# A Worked Example: An Antibody Fv on a DUF2787 Domain

## The target and its site

The target is a DUF2787 domain-containing protein from Alteromonadales, a member of a family whose function is unknown.

Target sequence: MSHSIIRHRGLRLPARFYRKLESILAKNPGIQTGGITLNFRDENYSAEHGGYHPVEIRLDKEGDKWILCYVTDFAYAGLAAELEKDIDVCFISELFYSRLTGMMPLGRVKPFVRTFIENFIAYCDMGVYKLELSTD

The binder is an antibody Fv, a heavy and a light variable domain.

Starting sequence: VH: EVKLVESGGGLVAPGGSLKLSCAASGFFSLNEILSWVRQTPEKRLEWVAYIDVVTDEPYYPDTVKGRFTISRDNAKNTLYLQMSSLKSEDTAIYYCIRKSSSSEYWGQGTTLTVSS VL: DVLMTQTPLSLPVSLGDQASISCRSSQTLLNKQGEQRLEWYLQKPGQSPKLLIYRASKLQSGVPDRFSGSGSGTDFTLKISRVEAEDLGVYYCFQFINDTMTFGGGTKLEIK

In silico complex, binder last:
């Protein structure tokens, strides 16, 4: 019966973020071990016309609760128009990655991470994403 | 379409001060590097300041540290460079640069001449 | 500080020639994520610099595929397979590691 995600103490992420993820987990109750990867994709996003960057969220099952592992987005880059990791927030390692500047401690970027997550929720509310799930 | 317009260049005596502005079209995004780069008369390119929007922290090379200050006004969508204790070596074209994950824009430049 | 040395300083060519420009850094430009943090810029006469190549070898959007970048660590090369008139100008390598930015001294590509 637990769809509860352990709240990250240091970042104070929006309650709406956790509730959205918990709602998704509630619809997939068969996962016993391992975890779930959520892929949010704007079907209209292209290198030529832009759009909303794809987002991947990983959660691992730990006992009766879930652990938020990372939130990563991707952007088209270069002539080949390949999707590349753009922002990566890893809650497990407490590391932040930006394609522009590379790796730094998560504690240096708390306000940015909160805004990044708030924007993701707003885009969800706008209905821009198609959600795809995968399990281990 | 992003457009960057620098202004505030001119002729200044050694030891003087000047503030450059860079008006940007569109909002600064959450994940950008905003910077000032100068080009000397010898065509060398030199970084003089940047802000990492993610950390909101400014950075400077030793050659200008303590003399130059980069700042921004998000409401006005404007980047600034306050320069003081100017030297003849500061004579250059000053470019405003906006770098995001997918794009990079340079302004047309504004010229600073430090001469007696 | 990371020093960036470009060679040659001037590269006279005929149209259609292959051109090769070298950039050497005083420190490795490989970061912990395995990325070569080296970029190449072209400044055409009367224009501001424009990004050509990022992460040593990846072409920026809109850049012709006659441009290529290679190298790793401290040694990097920009090549143009067949020089066209629009390729003339000054080429700069650029690094951004450890919170500092450094440009190379430039290489002027010009007609013989």
């Amino acid at each position: 019966m637990s769809h509860s995600i352990i709240r990250h103490r240091g970042l104070r992420l929006p309650a709406r973020f956790y509730r959205k993820l918990e709602s998704i987990l509630a619809k997939n109750p068969g996962i016993q071990t391992g975890g779930i990867t959520l892929n949010f994709r704007d079907e209209n996003y292209s290198a030529e016309h832009g759009g909303y960057h794809p987002v991947e969220i990983r959660l691992d099952k730990e006992g009766d609760k879930w652990i938020l592992c990372y939130v990563t987005d991707f952007a088209y880059a270069g002539l080949a128009a390949e999707l590349e990791k753009d922002i990566d927030v890893c809650f497990i390692s407490e590391l932040f990655y930006s394609r522009l500047t590379g790796m730094m401690p998560l504690g240096r970027v708390k306000p940015f991470v909160r805004t990044f997550i708030e924007n993701f929720i707003a885009y969800c509310d706008m209905g821009v994403y198609k959600l795809e799930l995968s399990t281990d | 379409e992003v457009k960057l317009v620098e202004s505030g260049g001119g002729l200044v005596a050694p030891g003087g001060s000047l503030k450059l502005s860079c008006a940007a079209s569109g909002f600064f995004s959450l994940n950008e590097i905003l910077s000032w780069v100068r080009q000397t008369p010898e065509k060398r390119l030199e970084w003089v300041a940047y802000i990492d929007v993610v950390t909101d922290e400014p950075y400077y090379p030793d050659t200008v540290k303590g003399r130059f200050t980069i700042s921004r006004d998000n409401a006005k969508n404007t980047l600034y460079l306050q320069m003081s204790s100017l030297k003849s070596e500061d004579t250059a074209i000053y470019y405003c640069i906006r770098k995001s994950s997918s794009s990079e824009y340079w302004g047309q430049g504004t010229t600073l001449t430090v001469s007696s | 500080d990371v020093l960036m040395t470009q060679t040659p300083l001037s590269l006279p060519v005929s149209l259609g020639d292959q051109a090769s420009i070298s950039c050497r850094s005083s420190q490795t430009l490989l970061n912990k994520q395995g990325e070569q943090r080296l970029e190449w810029y072209l400044q055409k006469p009367g224009q501001s610099p424009k990004l050509l190549i990022y992460r040593a070898s990846k072409l920026q959007s809109g850049v012709p595929d006659r441009f290529s970048g290679s190298g790793s660590g401290t040694d990097f090369t920009l090549k143009i397979s067949r020089v066209e008139a629009e390729d003339l100008g000054v080429y700069y390598c650029f690094q951004f590691i450890n919170d500092t930015m450094t440009f190379g001294g430039g290489t002027k590509l010009e007609i013989k």

Residues are numbered sequentially along each chain. The structures are computed models, and every effect on binding described here is calculated too, not measured; whether any of these designs really binds is unknown.

The site on the target has three parts. Strands supply Tyr97, Thr101, Met103 and Met104, along with the acidic Glu84 and Asp86. Loops supply Gly78, Leu79, Arg99 and Leu100. A helix presents Arg108, Val109, Phe112 and Thr115. In the starting model, the heavy chain covers the helix and the light chain lies along Gly78, Leu79 and Glu84, while both chains reach the Arg99–Leu100 loop.

Each mutant below is compared with the parent sequence, meaning the best design so far.

## Tyr97 and the Met103–Met104 strand

The first mutant is light-chain E35R + F96W. In the parent sequence, light Glu35 hydrogen-bonds to target Tyr97, and light Phe96 packs on target Thr101. The pair is computed to be strongly unfavorable, so the parent sequence stays. The model places neither new side chain with confidence, so contacts cannot explain the loss. One possible factor is that E35R reverses a charge in a region that already holds the target's basic Arg99.

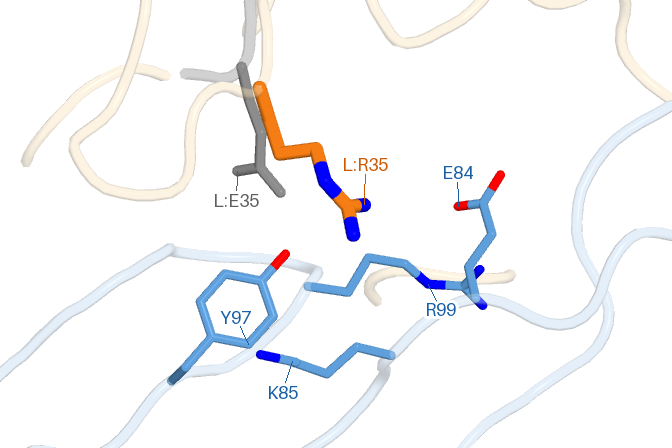
Light-chain E35R laid onto the earlier design's pose, with the old side chain in gray, the new one in orange, and target residues Glu84, Lys85, Tyr97 and Arg99 in blue. Dashes in these pictures mark polar contacts in a single prediction; the text goes by what most predictions agree on, which may be fewer bonds.

The next mutant joins heavy T55L + light Q33E. Heavy Thr55 packs on target Met104; light Gln33 packs on Tyr97 and Met103. Computed binding goes up clearly, and this mutant becomes the parent sequence. Heavy Leu55 now reaches Arg108 and Val109 as well as Met104, as might be expected of a larger, apolar side chain. Light Glu33 keeps its packing and adds a hydrogen bond to the backbone of Met103. The two mutations are not separated, so the credit is shared.

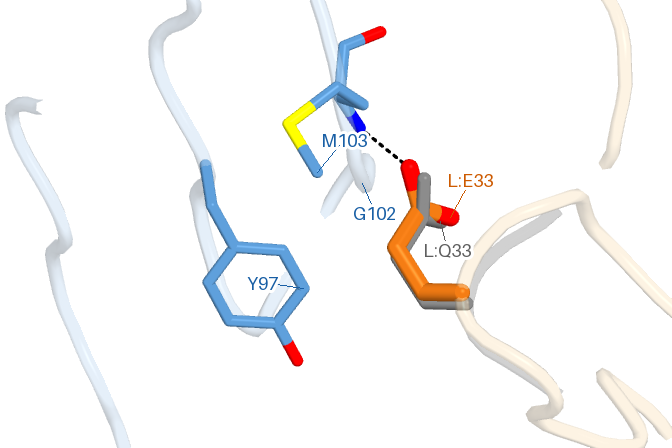
Light-chain Q33E beside target residues Tyr97, Gly102 and Met103.

## The Arg99–Leu100 loop

Three mutations come together in heavy S100M + light R37V + light F96Q. Heavy Ser100 only grazes target Leu100, light Arg37 hydrogen-bonds to the backbone of Arg99 and Leu100, and light Phe96 packs on Thr101. The mutant is much less likely to bind, by the model, and is not carried forward. Heavy Met100 gains little, while light Val37 and Gln96 hold no lasting contact with the target. Valine's side chain cannot form hydrogen bonds, which may contribute, though the trial does not isolate it.

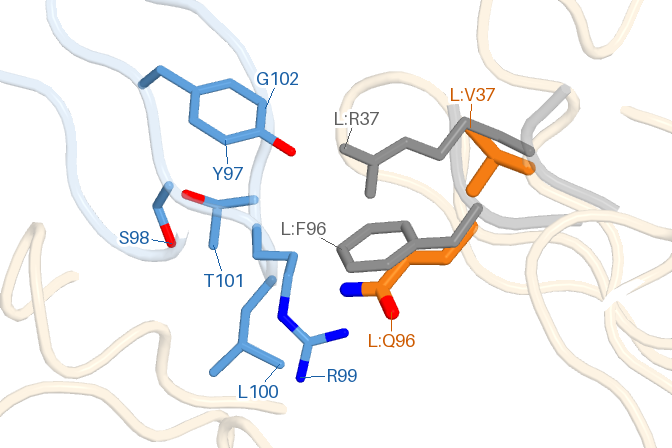
Light-chain R37V and F96Q near the target stretch from Tyr97 to Gly102.

Heavy I33A + light R55H comes next. Heavy Ile33 packs on target Leu100 and Thr101. Light Arg55 hydrogen-bonds to Tyr97 but sits close to Arg99, which carries the same charge. This mutant is expected to hurt binding badly, and the parent sequence is kept. Neither new side chain is confidently placed. Alanine is much smaller than isoleucine, so lost packing is a reasonable suspicion, but no more than that.

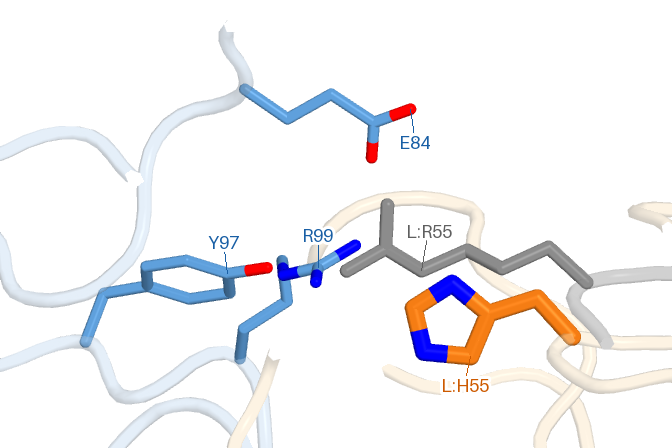
Light-chain R55H with target residues Glu84, Tyr97 and Arg99.

Position 55 changes again in heavy S102L + light R55L. Heavy Ser102 makes only slight contact with target Tyr76, and light Arg55 is as before. The model sees essentially no change, so the parent sequence remains. Heavy Leu102 packs on Ala75, while light Leu55 just brushes Glu84. Heavy Leu30 loses its packing on Phe112 and Thr115, yet light Asp99 gains a salt bridge with Arg108. Gains and losses may offset each other.

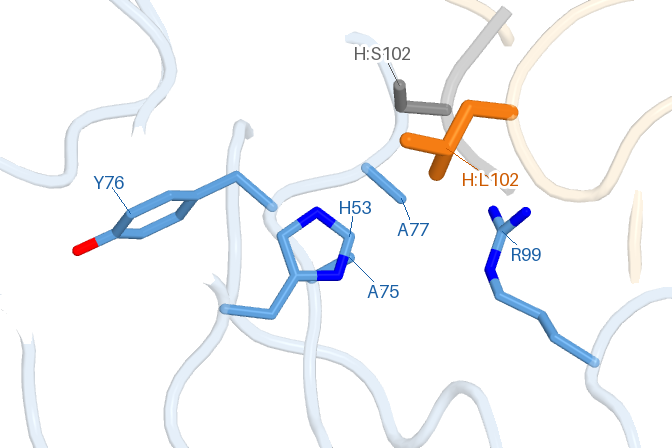
Heavy-chain S102L near target residues His53, Ala75, Tyr76, Ala77 and Arg99.

The mutant heavy I33G + K99F returns to position 33. Both parent residues, Ile33 and Lys99, pack on target Leu100. The pair is predicted to impair binding severely and is set aside. Heavy Phe99 still packs on Leu100, but Gly33 hardly meets it, and the salt bridge from heavy Glu57 to Arg108 disappears. Glycine has no side chain to fill the space isoleucine occupied, a likely contributor here.

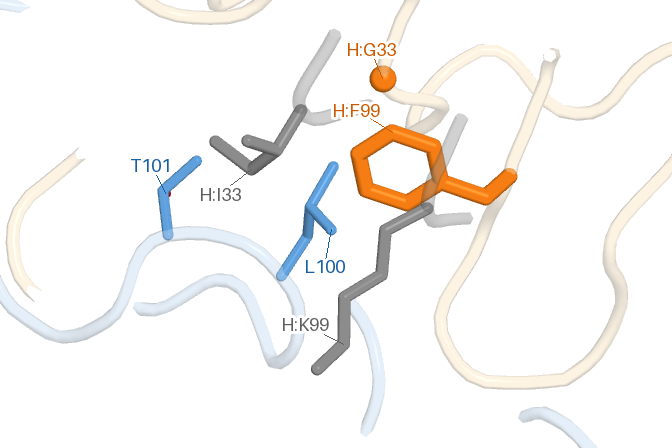
Heavy-chain I33G and K99F facing target residues Leu100 and Thr101.

## The helix and the loops that face it

Heavy L30E + light S61T reaches both ends of the interface. Heavy Leu30 packs on target Phe112 and Thr115, and light Ser61 skims Gly78 and Leu79. Computed binding goes down steeply, leaving the parent sequence in place. Heavy Glu30 keeps contact with Phe112 and gains a hydrogen bond to Asn119, but loses Thr115. A charged side chain against aromatic Phe112 is probably a poor exchange for leucine, although S61T is not ruled out as a contributor.

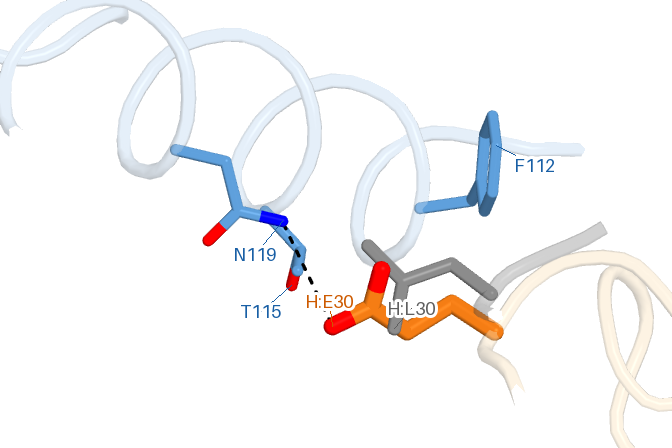
Heavy-chain L30E over target residues Phe112, Thr115 and Asn119.

Light R37V + F96N revisits two light-chain positions, where Arg37 bonds to the loop backbone and Phe96 packs on Thr101. The change is computed to be neutral, and the parent sequence is retained. Neither new side chain keeps a steady contact, but heavy Asp52 gains packing and a hydrogen bond to Thr101, which may compensate. R37V is therefore tolerable in this pairing, so its lost hydrogen bonds alone are unlikely to account for the steep drop in the earlier triple mutant.

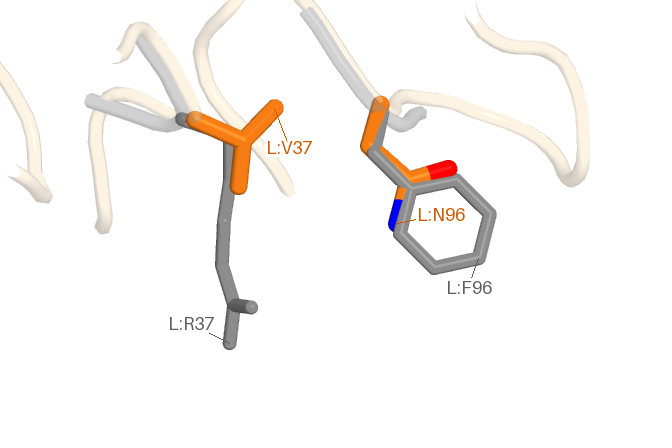
Light-chain R37V and F96N, with the old binder laid onto the new pose and no target residue close enough to be drawn.

In heavy S29A + V53T, neither parent residue has a steady contact with the target. The mutant is predicted to improve binding clearly, and it becomes the parent sequence. Heavy Thr53 just brushes Phe112, Ala29 remains out of contact, and neighboring Leu30 adds packing on Phe116. These small shifts do not really explain the gain, nor do they divide it between the two mutations.

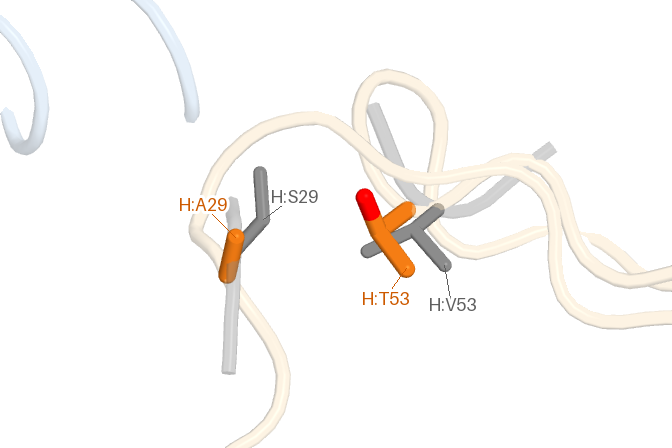
Heavy-chain S29A and V53T, with no target residue close enough to be drawn.

## The Gly78–Leu79 edge

Light Q60E + D99F changes Gln60, which lightly touches target Gly78 and Leu79, and Asp99, which has no steady contact. The model finds no meaningful difference, so the parent sequence stands. Light Glu60 touches the same two residues just as lightly, and Phe99 only grazes Arg108. Such peripheral contacts plausibly carry little weight.

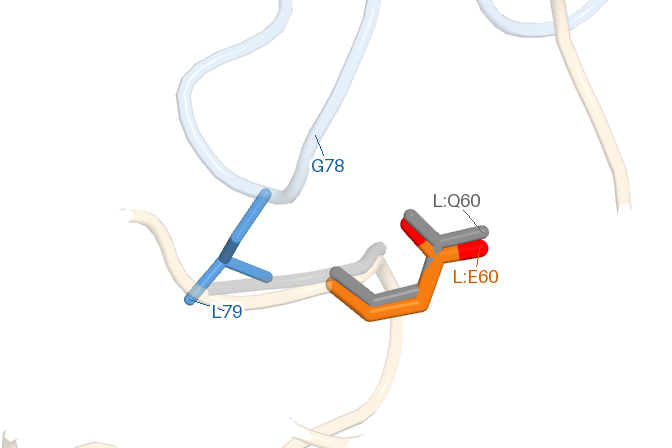
Light-chain Q60E, from the mutant paired with D99F, beside target residues Gly78 and Leu79.

Q60E appears again in heavy E104D + light Q60E, where heavy Glu104 makes no steady contact. Once more computed binding is level, and nothing is carried forward. Heavy Asp104 also stays clear of the target, and light Glu60 behaves as before. Heavy Ser101 loses its hydrogen bond to Asp86, without a visible penalty. Both mutations keep the charge or size of the original close, in keeping with a small effect.

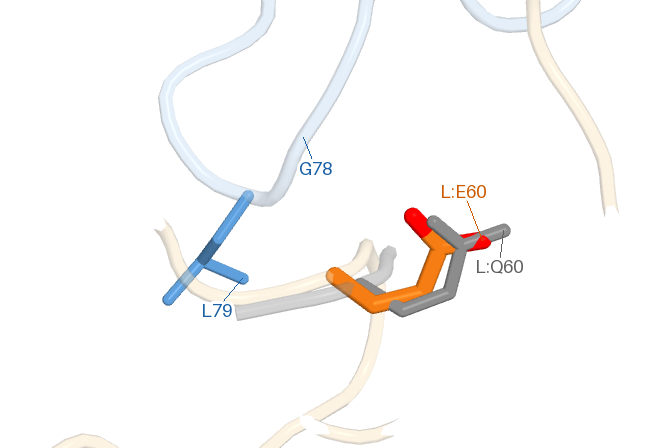
Light-chain Q60E, from the mutant paired with heavy E104D, beside target residues Gly78 and Leu79.

## Asp86, Thr101 and the helix

The triple mutant heavy F28T + D52L + S101A starts from a Phe28 without steady contact and an Asp52 that grazes target Thr101. Ser101 hydrogen-bonds to Asp86 through its side chain and to Arg99 through its backbone. The mutant is more likely to bind, by the model, and replaces the parent sequence. Heavy Leu52 packs on Thr101, as suits a larger apolar side chain. Ala101 keeps the backbone bond and packs on Asp86 and Arg99, while heavy Asn31 now hydrogen-bonds to Asp86. The gain belongs to the trio.

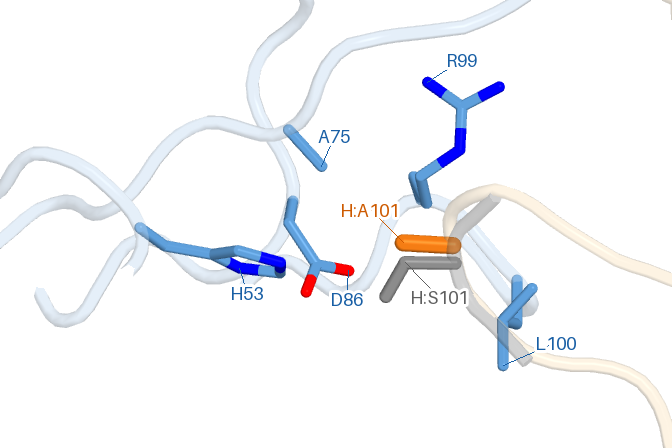
Heavy-chain S101A near target residues His53, Ala75, Asp86, Arg99 and Leu100.

Heavy L55D + light E33L alters two positions already changed once. Heavy Leu55 packs on target Met104, Arg108 and Val109; light Glu33 packs on Tyr97 and Met103. The mutant is computed to be unfavorable, and the parent sequence holds. Heavy Asp55 forms a salt bridge with Arg108 but gives up its packing, while light Leu33 packs much as Glu33 does. A short, charged side chain suits Met104 and Val109 poorly, which may outweigh the new salt bridge.

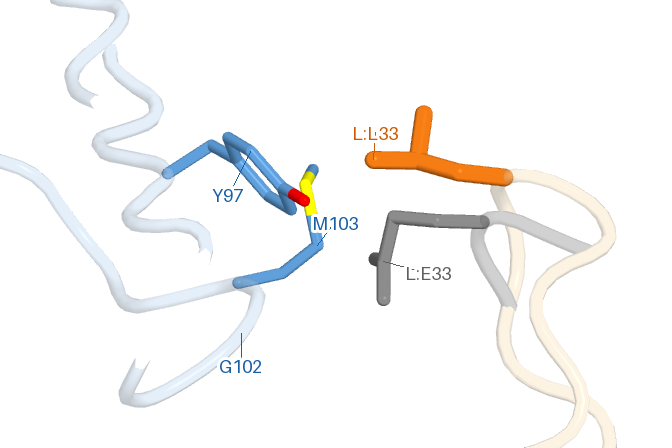
Light-chain E33L beside target residues Tyr97, Gly102 and Met103.

## Tyr76, Asn31 and the Arg99 contact

In heavy S102V + light E33F, heavy Ser102 now hydrogen-bonds to the backbone of target Tyr76, and light Glu33 packs on Tyr97 and Met103. The combination is expected to hurt binding greatly and is dropped. Light Phe33 packs on the same residues, but heavy Val102 cannot replace the hydrogen bond, and heavy Asn31 loses its bond to Asp86. The lost polar contacts may matter; S102L was neutral earlier, but in a parent sequence without the Tyr76 bond.

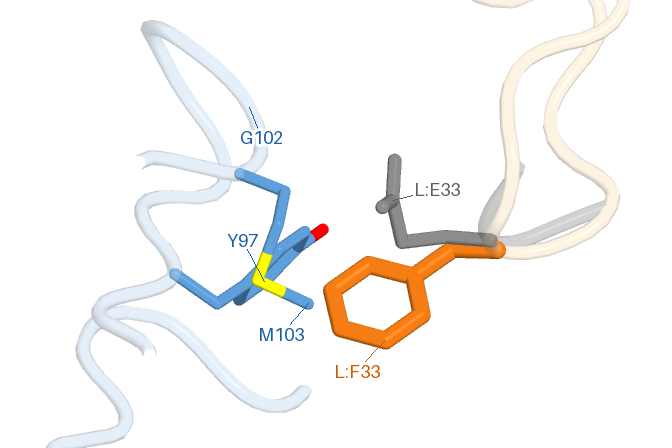
Light-chain E33F beside target residues Tyr97, Gly102 and Met103.

Heavy N31G + T53D removes an Asn31 that hydrogen-bonds to target Asp86 and Ser98 and packs on Ile87 and Leu100. Thr53 only brushes Phe112. Computed binding falls sharply, and the parent sequence is unchanged. Heavy Gly31 retains only faint contact with Leu100 and Phe112, and Asp53 still merely brushes Phe112. Without a side chain, glycine cannot make asparagine's hydrogen bonds, a probable part of the loss.

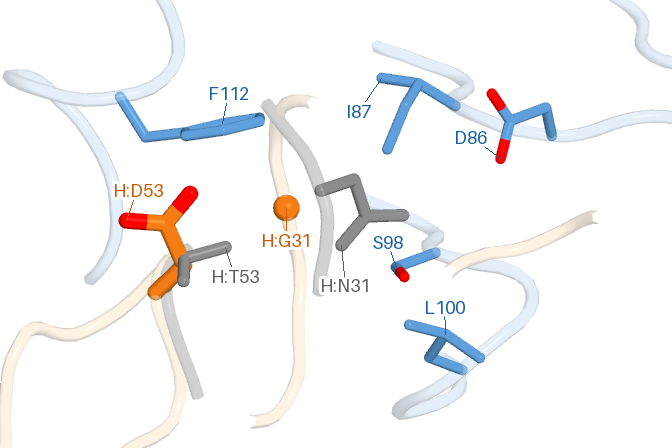
Heavy-chain N31G and T53D near target residues Asp86, Ile87, Ser98, Leu100 and Phe112.

Heavy T53V + A101S + light Q60E starts from a Thr53 that brushes target Phe112, an Ala101 that packs on Asp86 and Arg99, and a Gln60 at the Gly78–Leu79 edge. The mutant is predicted to impair binding, so the parent sequence stays. Heavy Ser101 regains a hydrogen bond to Asp86 but loses its contacts with Arg99, and Val53 has no steady contact. Since Q60E was neutral in two other pairings, the loss more likely lies with the heavy-chain mutations.

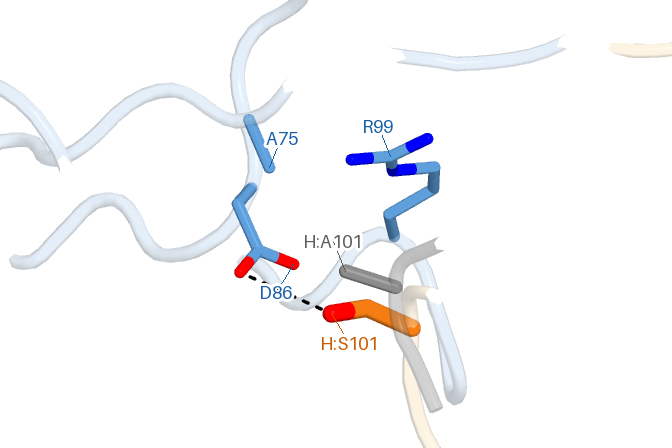
Heavy-chain A101S near target residues Ala75, Asp86 and Arg99.

## The final complex

The best design overall is the parent sequence established by F28T + D52L + S101A, which also carries T55L, S29A and V53T in the heavy chain and Q33E in the light. Its predicted binding is far better than that of the starting design.

Final sequence: VH: EVKLVESGGGLVAPGGSLKLSCAASGFTALNEILSWVRQTPEKRLEWVAYILTVLDEPYYPDTVKGRFTISRDNAKNTLYLQMSSLKSEDTAIYYCIRKSASSEYWGQGTTLTVSS VL: DVLMTQTPLSLPVSLGDQASISCRSSQTLLNKEGEQRLEWYLQKPGQSPKLLIYRASKLQSGVPDRFSGSGSGTDFTLKISRVEAEDLGVYYCFQFINDTMTFGGGTKLEIK

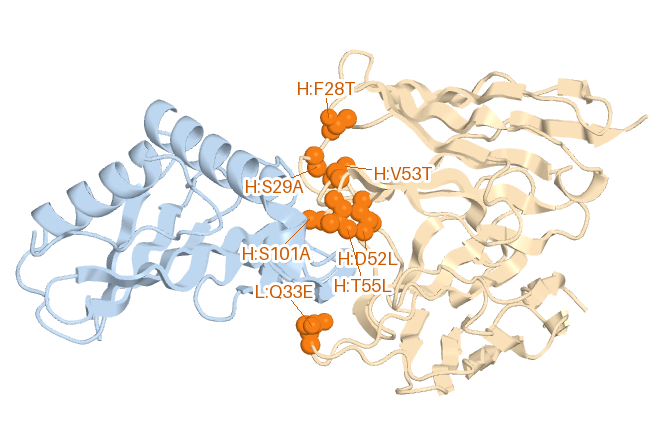
The whole final complex, with the target in pale blue, the binder in pale orange, and the side chains that differ from the start as orange spheres.

## What this target wants from a binder

The predictions favor apolar heavy-chain side chains over the helix and the nearby strand. Leucine at heavy 30 meets Phe112, Thr115 and Phe116, and leucine at heavy 55 covers Met104 and Val109; an acid at either position accompanies a loss. Heavy 33 seems to need bulk against Leu100, since both mutants that shrink isoleucine fare far worse, though each carries a second mutation.

Polar contacts matter around Asp86. Asparagine at heavy 31 bonds there and to Ser98, and glycine is best avoided. Alanine at heavy 101 and threonine at heavy 53 look preferable to the original serine and valine, but only within combinations.

On the light chain, glutamate at position 33 is favored beside Tyr97 and Met103, again with partners that blur the evidence. Position 60 accepts glutamine or glutamate. Arg37, Arg55 and Phe96 make contacts in the model, yet each has a replacement that proves neutral in some pairing, so none is clearly essential. The salt bridges from heavy Glu57 to Arg108 and from light Lys58 to Glu84 match opposite charges and are sensible to keep, although neither residue is itself mutated here.